The target is the beta subunit of an aromatic-ring-hydroxylating dioxygenase from Pseudomonadota.

Target sequence: MSDLQRRVEALYTNYNISLDDLALDNWVNLFAENCLYRIVSRENWEAELPLSTMMCDSKGMLVDRVKGIQQTMMFAPRYCRRFISSLQITEITHDSISTRSSFLCIQTLNDEPSEVAFCGAAHDRLVEIEGELRIRQRVCVLDTEMIPNSLIYPL

Starting minibinder sequence: MERFEVEGTPVALEVVLDQGDRDPARQTLHMPKGRAFQTEYKGARDPEVREAVKELLIAKARRYIRRQ

Predicted structure:
Amino acid sequence: MSDLQRRVEALYTNYNISLDDLALDNWVNLFAENCLYRIVSRENWEAELPLSTMMCDSKGMLVDRVKGIQQTMMFAPRYCRRFISSLQITEITHDSISTRSSFLCIQTLNDEPSEVAFCGAAHDRLVEIEGELRIRQRVCVLDTEMIPNSLIYPL
Amino acid sequence: MERFEVEGTPVALEVVLDQGDRDPARQTLHMPKGRAFQTEYKGARDPEVREAVKELLIAKARRYIRRQ
Repeated sequence: MSDLQRRVEALYTNYNISLDDLALDNWVNLFAENCLYRIVSRENWEAELPLSTMMCDSKGMLVDRVKGIQQTMMFAPRYCRRFISSLQITEITHDSISTRSSFLCIQTLNDEPSEVAFCGAAHDRLVEIEGELRIRQRVCVLDTEMIPNSLIYPL
Repeated sequence: MERFEVEGTPVALEVVLDQGDRDPARQTLHMPKGRAFQTEYKGARDPEVREAVKELLIAKARRYIRRQ
């Protein structure tokens, strides 16, 4: 338990640092080949609707997303800072670990104050592959449907 | 970008067809004051699917406007 807790915490630390520092190849490598990444609104989540604000249903789609992010960075750079809290292992099975956490993403544009861009909860399923934890599924549930104009960067 | 009004509120629909072999798309309905509703989905090659997603986004905007 405490070793598993440490390994889970290390995964999320690496996750946030990889995205914050735009080490996007490292971020993609945190996922299993067969994976699901979704950002959804609370309304759609609670109604169990299959609608997504952002959706990647394979590692290949994550790779395509990274290429798009790199092109966007050339034209409209912004700084994102991700905070995670209330991290809880909610289930352990023989082949997976389920977690829940709260997240906060702060965005800062050049010469503008830092603002809260996204806030919500993440529901993840982790698997062990070749001795390393990998993300099989991550669903980020935003507290609202309305977003501040561009959700291009993963959470 | 397609510009129109929803119940008197000016909006703009952005459609990005990032199509590779995986057929994903994104539609974003931009609202005033830097706000938006966004949906990513598959099946965008079918214009009926694209239109259905557009109508979904308009319905979300209409609901928001009426609550204001």

All structures and effects on binding described here are computed predictions, not measurements.

## Mutant 1: E40->I

Binder E40, in strand 4, pairs its backbone with target S52 and lies against T53 and M54. Its side chain hydrogen-bonds to the backbone of target M55 and forms a salt bridge with R65. The predicted consequence of E40->I is impaired binding. The binder can no longer be placed reliably on the target, probably because isoleucine can make neither polar side-chain interaction. The starting design is retained.

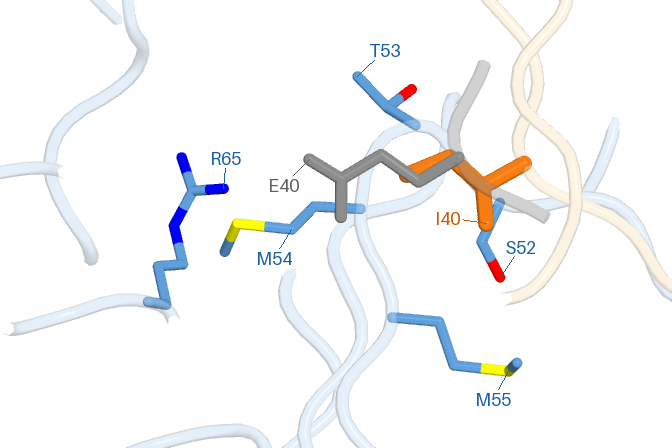
E40->I beside target S52–M55 and R65, with the old side chain in gray, the new one in orange and target residues in blue. Each close-up shows one of several predicted models, with close polar atoms joined by dashes; a bond that most other predictions lack is treated as absent in the text.

## Mutant 2: A36->M

Binder A36, also in strand 4, makes a backbone hydrogen bond with target I147 and touches N149. Introducing A36->M is expected to leave binding intact. Methionine keeps these contacts and adds packing with target I147 and P148, but binder Q38 loses contacts with target T53, I147 and L151. Gains and losses may cancel, and alanine stays.

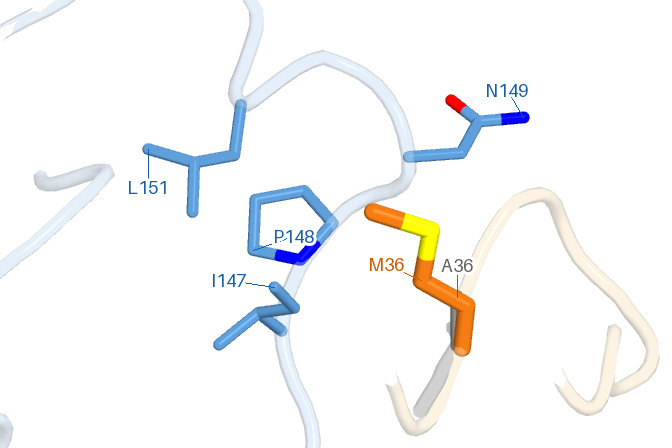
A36->M beside target I147–N149 and L151.

## Mutant 3: T28->I

Binder T28, in strand 3, has no consistent contact with the target. Carrying T28->I, the binder is predicted to be about as strong as the best design so far. Isoleucine only grazes target N149 and S150, probably burying too little surface to matter, and is not adopted.

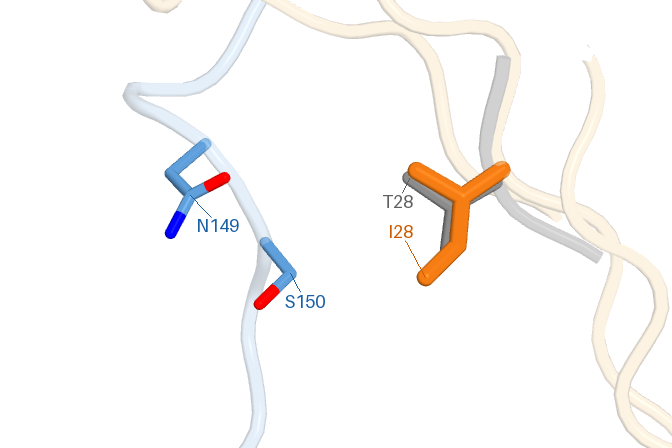
T28->I beside target N149 and S150.

## Mutant 4: E40->P

This mutation replaces the binder glutamate that links target S52–M55 with R65. As modelled, the E40->P mutant may well bind far less tightly than the best design so far, and no dependable complex emerges. Proline lacks both the carboxylate and a backbone NH, so it probably disrupts strand pairing as well as the salt bridge. E40 stays.

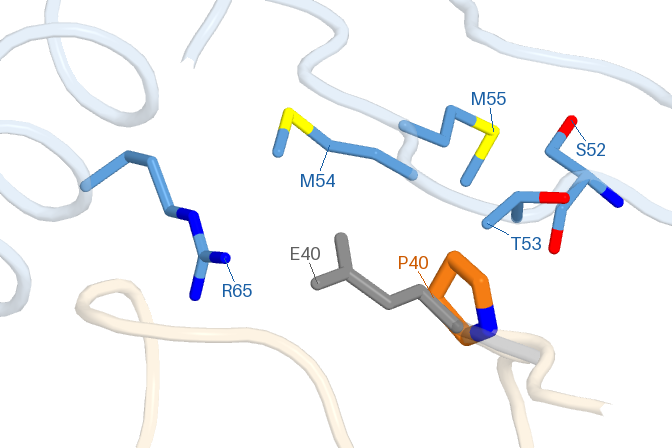
E40->P beside target S52–M55 and R65.

## Mutant 5: T39->Y

Binder T39, in strand 4, only brushes target S52 and T53. In the prediction, T39->Y appears to help binding. Tyrosine rests against target L51, while binder P24 gains contact with target M55 and binder D23 approaches the like-charged target D64. The ring probably covers a hydrophobic surface that threonine is too short to reach. This mutant becomes the best design so far.

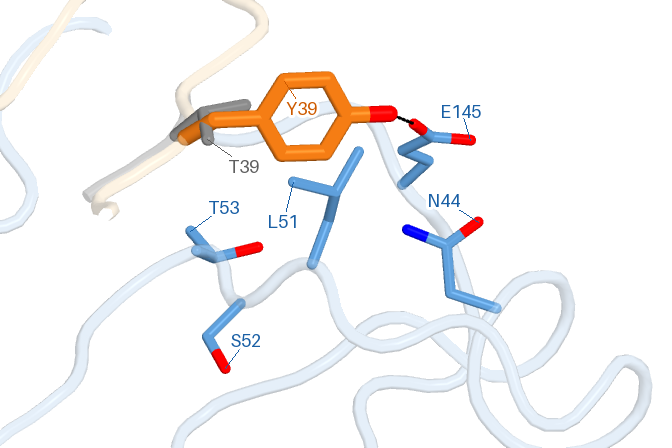
T39->Y beside target N44, L51–T53 and E145.

## Mutant 6: P24->Y

Binder P24 lies in a loop against target M55 and M61. The P24->Y mutant shows neither gain nor loss in predicted binding. Tyrosine keeps both contacts and hydrogen-bonds to the backbone of target M55, but binder R22 loses its contact with target G60 and its salt bridge with D64. These changes may offset one another, and proline is retained.

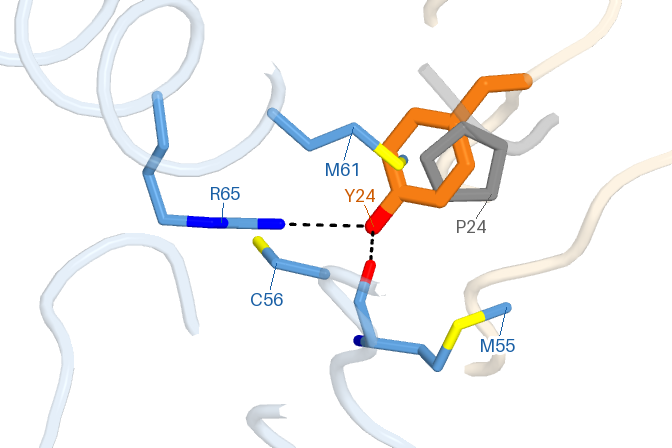
P24->Y beside target M55, C56, M61 and R65.

## Mutant 7: E40->A

Here the binder glutamate that bonds to target M55 and R65 is cut back to a methyl group. The computed effect of E40->A is impaired binding, so it is discarded. Alanine preserves the backbone bond with target S52 and contact with M54, but loses T53, M55 and R65. Strand pairing alone therefore seems unable to replace the side chain's contribution.

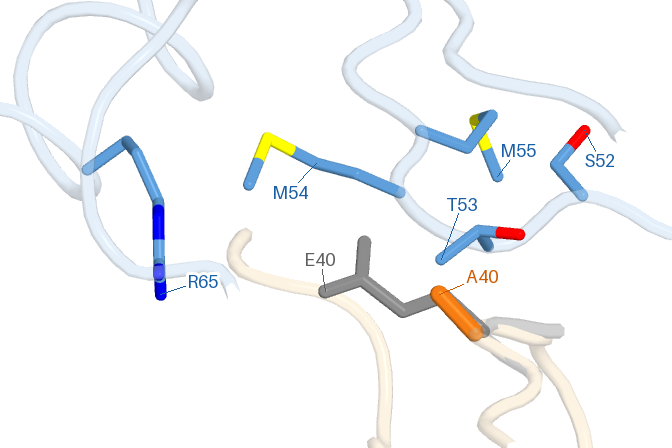
E40->A beside target S52–M55 and R65.

## Mutant 8: E40->L

Leucine is close in size to binder E40, which lies along target T53 and M54 and reaches M55 and R65. Introducing E40->L is predicted to lower binding sharply, and the mutation is rejected. No trustworthy binding arrangement is found. Similar bulk is apparently no substitute for a carboxylate beside an arginine and a backbone NH.

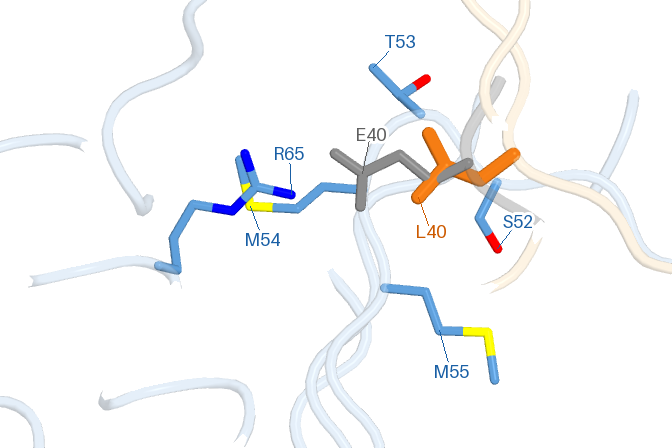
E40->L beside target S52–M55 and R65.

## Mutant 9: E40->V

Valine, a residue common in strands, replaces binder E40 opposite target S52–M55 and R65. With E40->V, the binder is predicted to be weaker than the best design so far, which stands. Only the backbone bond with target S52 survives at this position, and binder R22 loses its contacts with target G60 and D64. The missing polar side-chain interactions are again the likely cause.

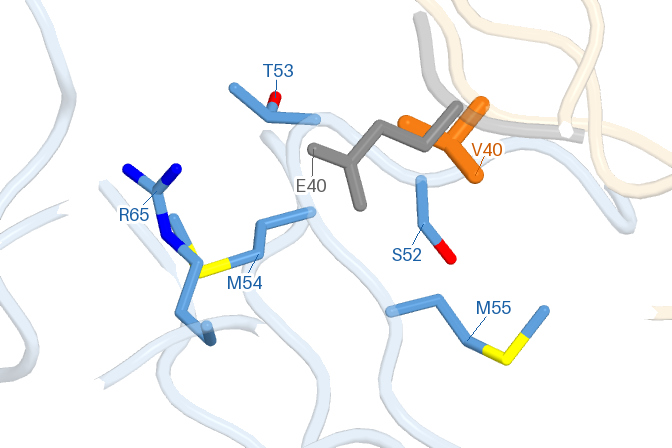
E40->V beside target S52–M55 and R65.

## Mutant 10: P24->I

The binder's loop proline touches target M55 and M61. By prediction, the P24->I mutant may well bind as tightly as the best design so far. Isoleucine contacts only target M61, and neighboring binder residues lose some contact with target G60 and D64. The position seems tolerant of different hydrophobic shapes, and the mutation is not carried forward.

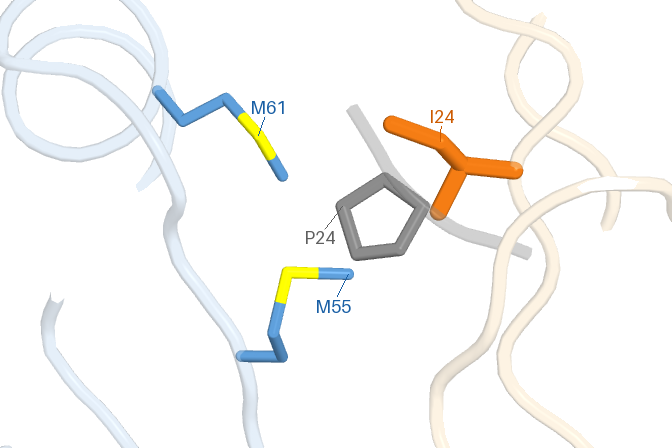
P24->I beside target M55 and M61.

## Mutant 11: A36->Y

Binder A36 pairs its backbone with target I147, next to N149. In the modelled complex, A36->Y seems to hurt binding and is set aside. Tyrosine keeps the backbone bond and leans on target I147, while binder Q38 loses packing with target T53 and I147. Methionine causes those losses too without a net penalty, so the rigid ring may simply be harder to accommodate.

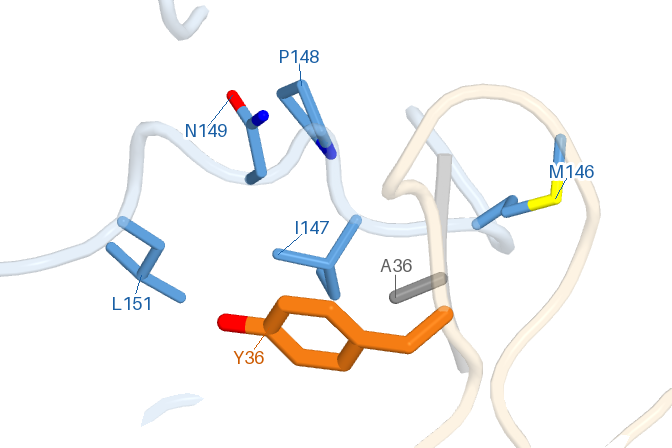
A36->Y beside target M146–N149 and L151.

## Mutant 12: A36->E

This mutation puts a charge on the binder position paired with target I147. The A36->E mutant is predicted to bind worse and is dropped. Glutamate touches target I147, P148 and N149, just as methionine does, so these contacts do not explain the difference. One possibility is the cost of placing a carboxylate against largely nonpolar residues with no positive partner.

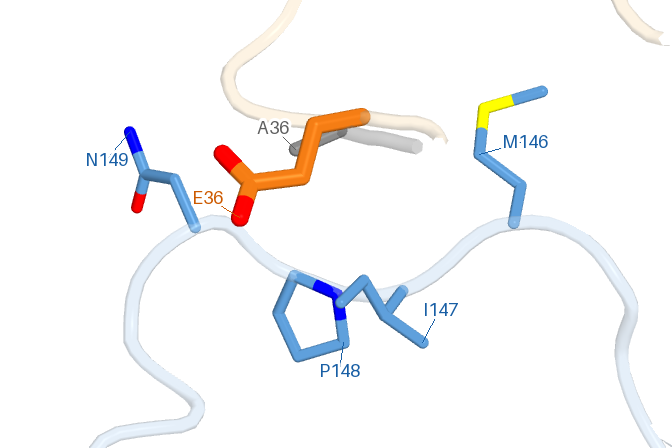
A36->E beside target M146–N149.

## Mutant 13: Y39->R

Binder Y39 rests against target L51. With Y39->R, the predicted result is impaired binding. Arginine leaves target L51 and forms a salt bridge with E145, which apparently does not compensate for the lost hydrophobic contact. Tyrosine is kept.

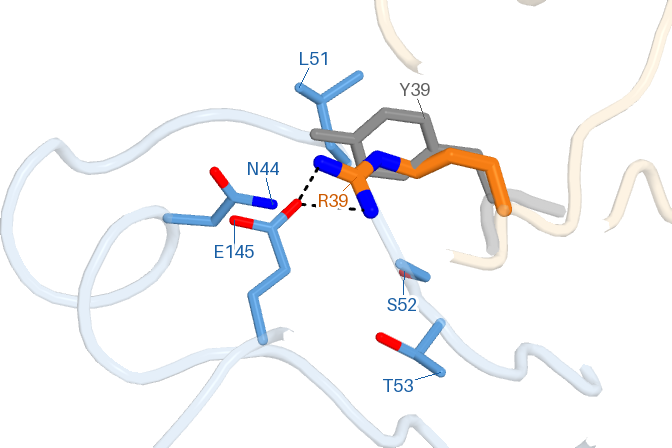
Y39->R beside target N44, L51–T53 and E145.

## Mutant 14: D23->L

Binder D23, in a loop, sits against target D64, bringing two negative charges together. Introducing D23->L is expected to leave binding essentially unchanged. Leucine removes the like-charge pairing and contacts target M61, D64 and R65. Why this brings no benefit is unclear from the contacts, and the mutation is not adopted.

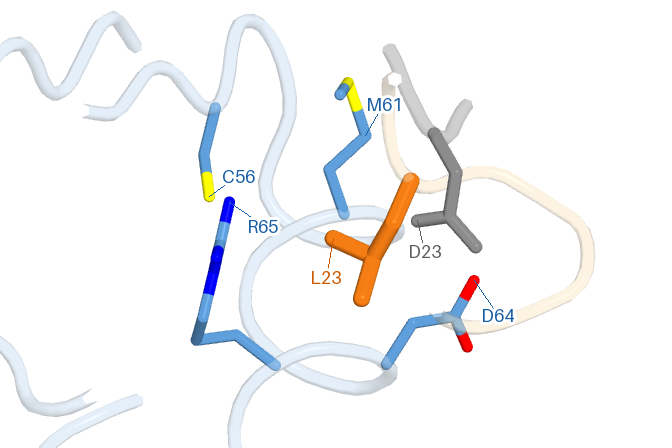
D23->L beside target C56, M61, D64 and R65.

## Mutant 15: G34->Y

Binder G34, in the loop before strand 4, makes a backbone hydrogen bond with target N149. Carrying G34->Y, the binder is probably no different in predicted strength from the best design so far. The bond persists and the ring finds no target partner, suggesting that the backbone is what counts here. Glycine stays.

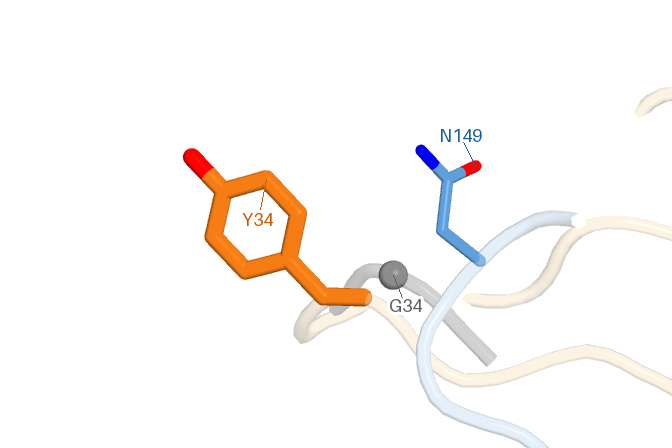
G34->Y beside target N149.

## Mutant 16: K42->F

Binder K42, in strand 4, touches target M55 and forms a salt bridge with D57. The K42->F mutant is computed to bind about as tightly as the best design so far. Phenylalanine exchanges both contacts for packing with target M61. The trade appears roughly even, and lysine is retained.

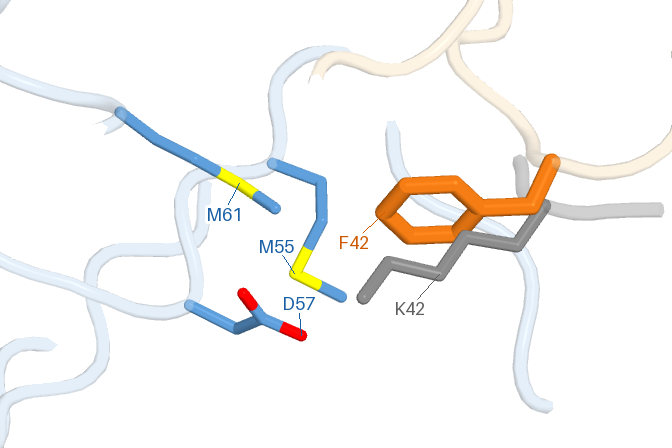
K42->F beside target M55, D57 and M61.

## Mutant 17: D23->M

Methionine replaces the binder aspartate that lies against the like-charged target D64. In the prediction, D23->M seems to help binding. The new side chain still touches target D64, without the repulsion. Leucine also removes the charge but brings no gain, so methionine's flexible, unbranched shape may contribute, although the contacts do not establish this. The mutation joins T39->Y in the best design so far.

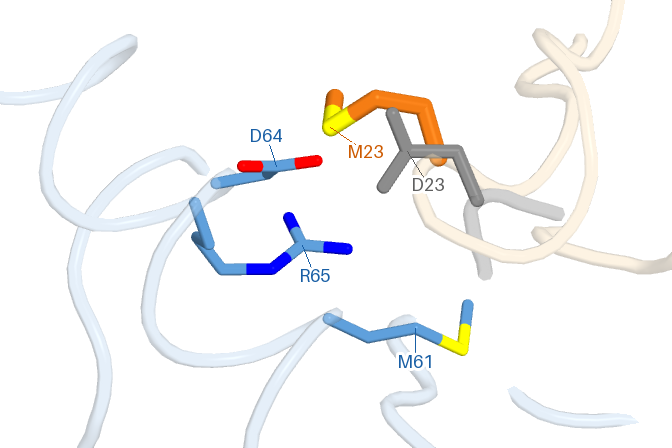
D23->M beside target M61, D64 and R65.

## Mutant 18: F37->W

Binder F37, in strand 4, lies against target E145 and M146. The F37->W mutant is predicted to bind better and is kept. Tryptophan has the same partners, and its larger ring may cover them more fully. Elsewhere, binder E14 and R26 gain hydrogen bonds to target S150 and binder M23 reaches target R65, while binder Y39 loses a hydrogen bond to target N44. A small adjustment of the whole interface may therefore contribute.

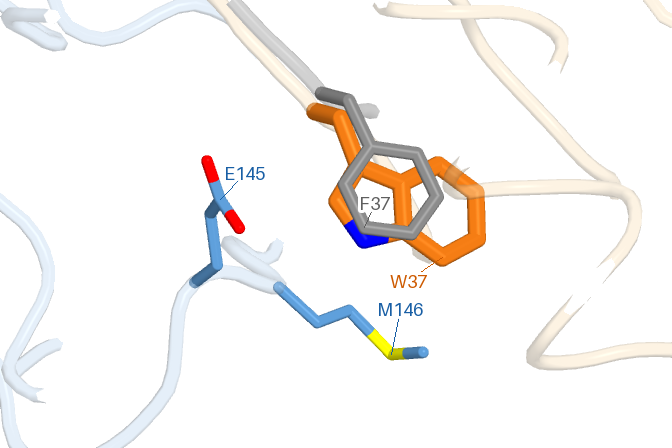
F37->W beside target E145 and M146.

## Final design

The best design overall carries D23->M + F37->W + T39->Y. It is predicted to bind far better than the starting design, with a confidently modelled interface.

Final sequence: MERFEVEGTPVALEVVLDQGDRMPARQTLHMPKGRAWQYEYKGARDPEVREAVKELLIAKARRYIRRQ

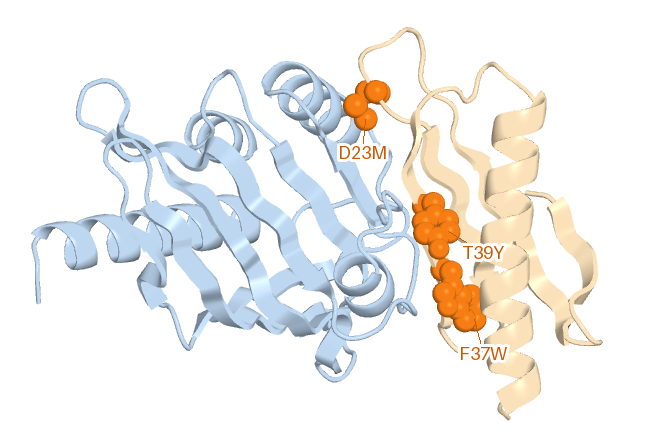
The whole final complex, with the target in pale blue, the binder in pale orange and the side chains changed by D23->M + F37->W + T39->Y as orange spheres.

## What the target wants from a binder

The predictions favor an interface built on binder strand 4, with backbone bonds from position 36 to target I147 and from position 40 to target S52. Position 40 favors glutamate, which reaches target R65 and the M55 backbone. Binder Q38, never mutated, hydrogen-bonds to the backbone of target T53 and L151. Around these polar anchors, large aromatics are preferred: tryptophan at binder 37 over target E145 and M146, and tyrosine at binder 39 against target L51. Beside target D64, methionine at binder 23 is favored over both aspartate and leucine.

Binder R22, K42, K60 and R63 form salt bridges with the target's acidic D64, D57, E145 and E43. Only K42 is tested, and it can give way to phenylalanine at no predicted cost. The larger or more hydrophobic side chains tried at binder 24, 28 and 34 are likewise tolerated without benefit.

The predictions argue against nonpolar residues at binder 40, especially proline and leucine, and against arginine at 39. They also disfavor tyrosine and glutamate at 36, where alanine suffices and methionine is tolerated.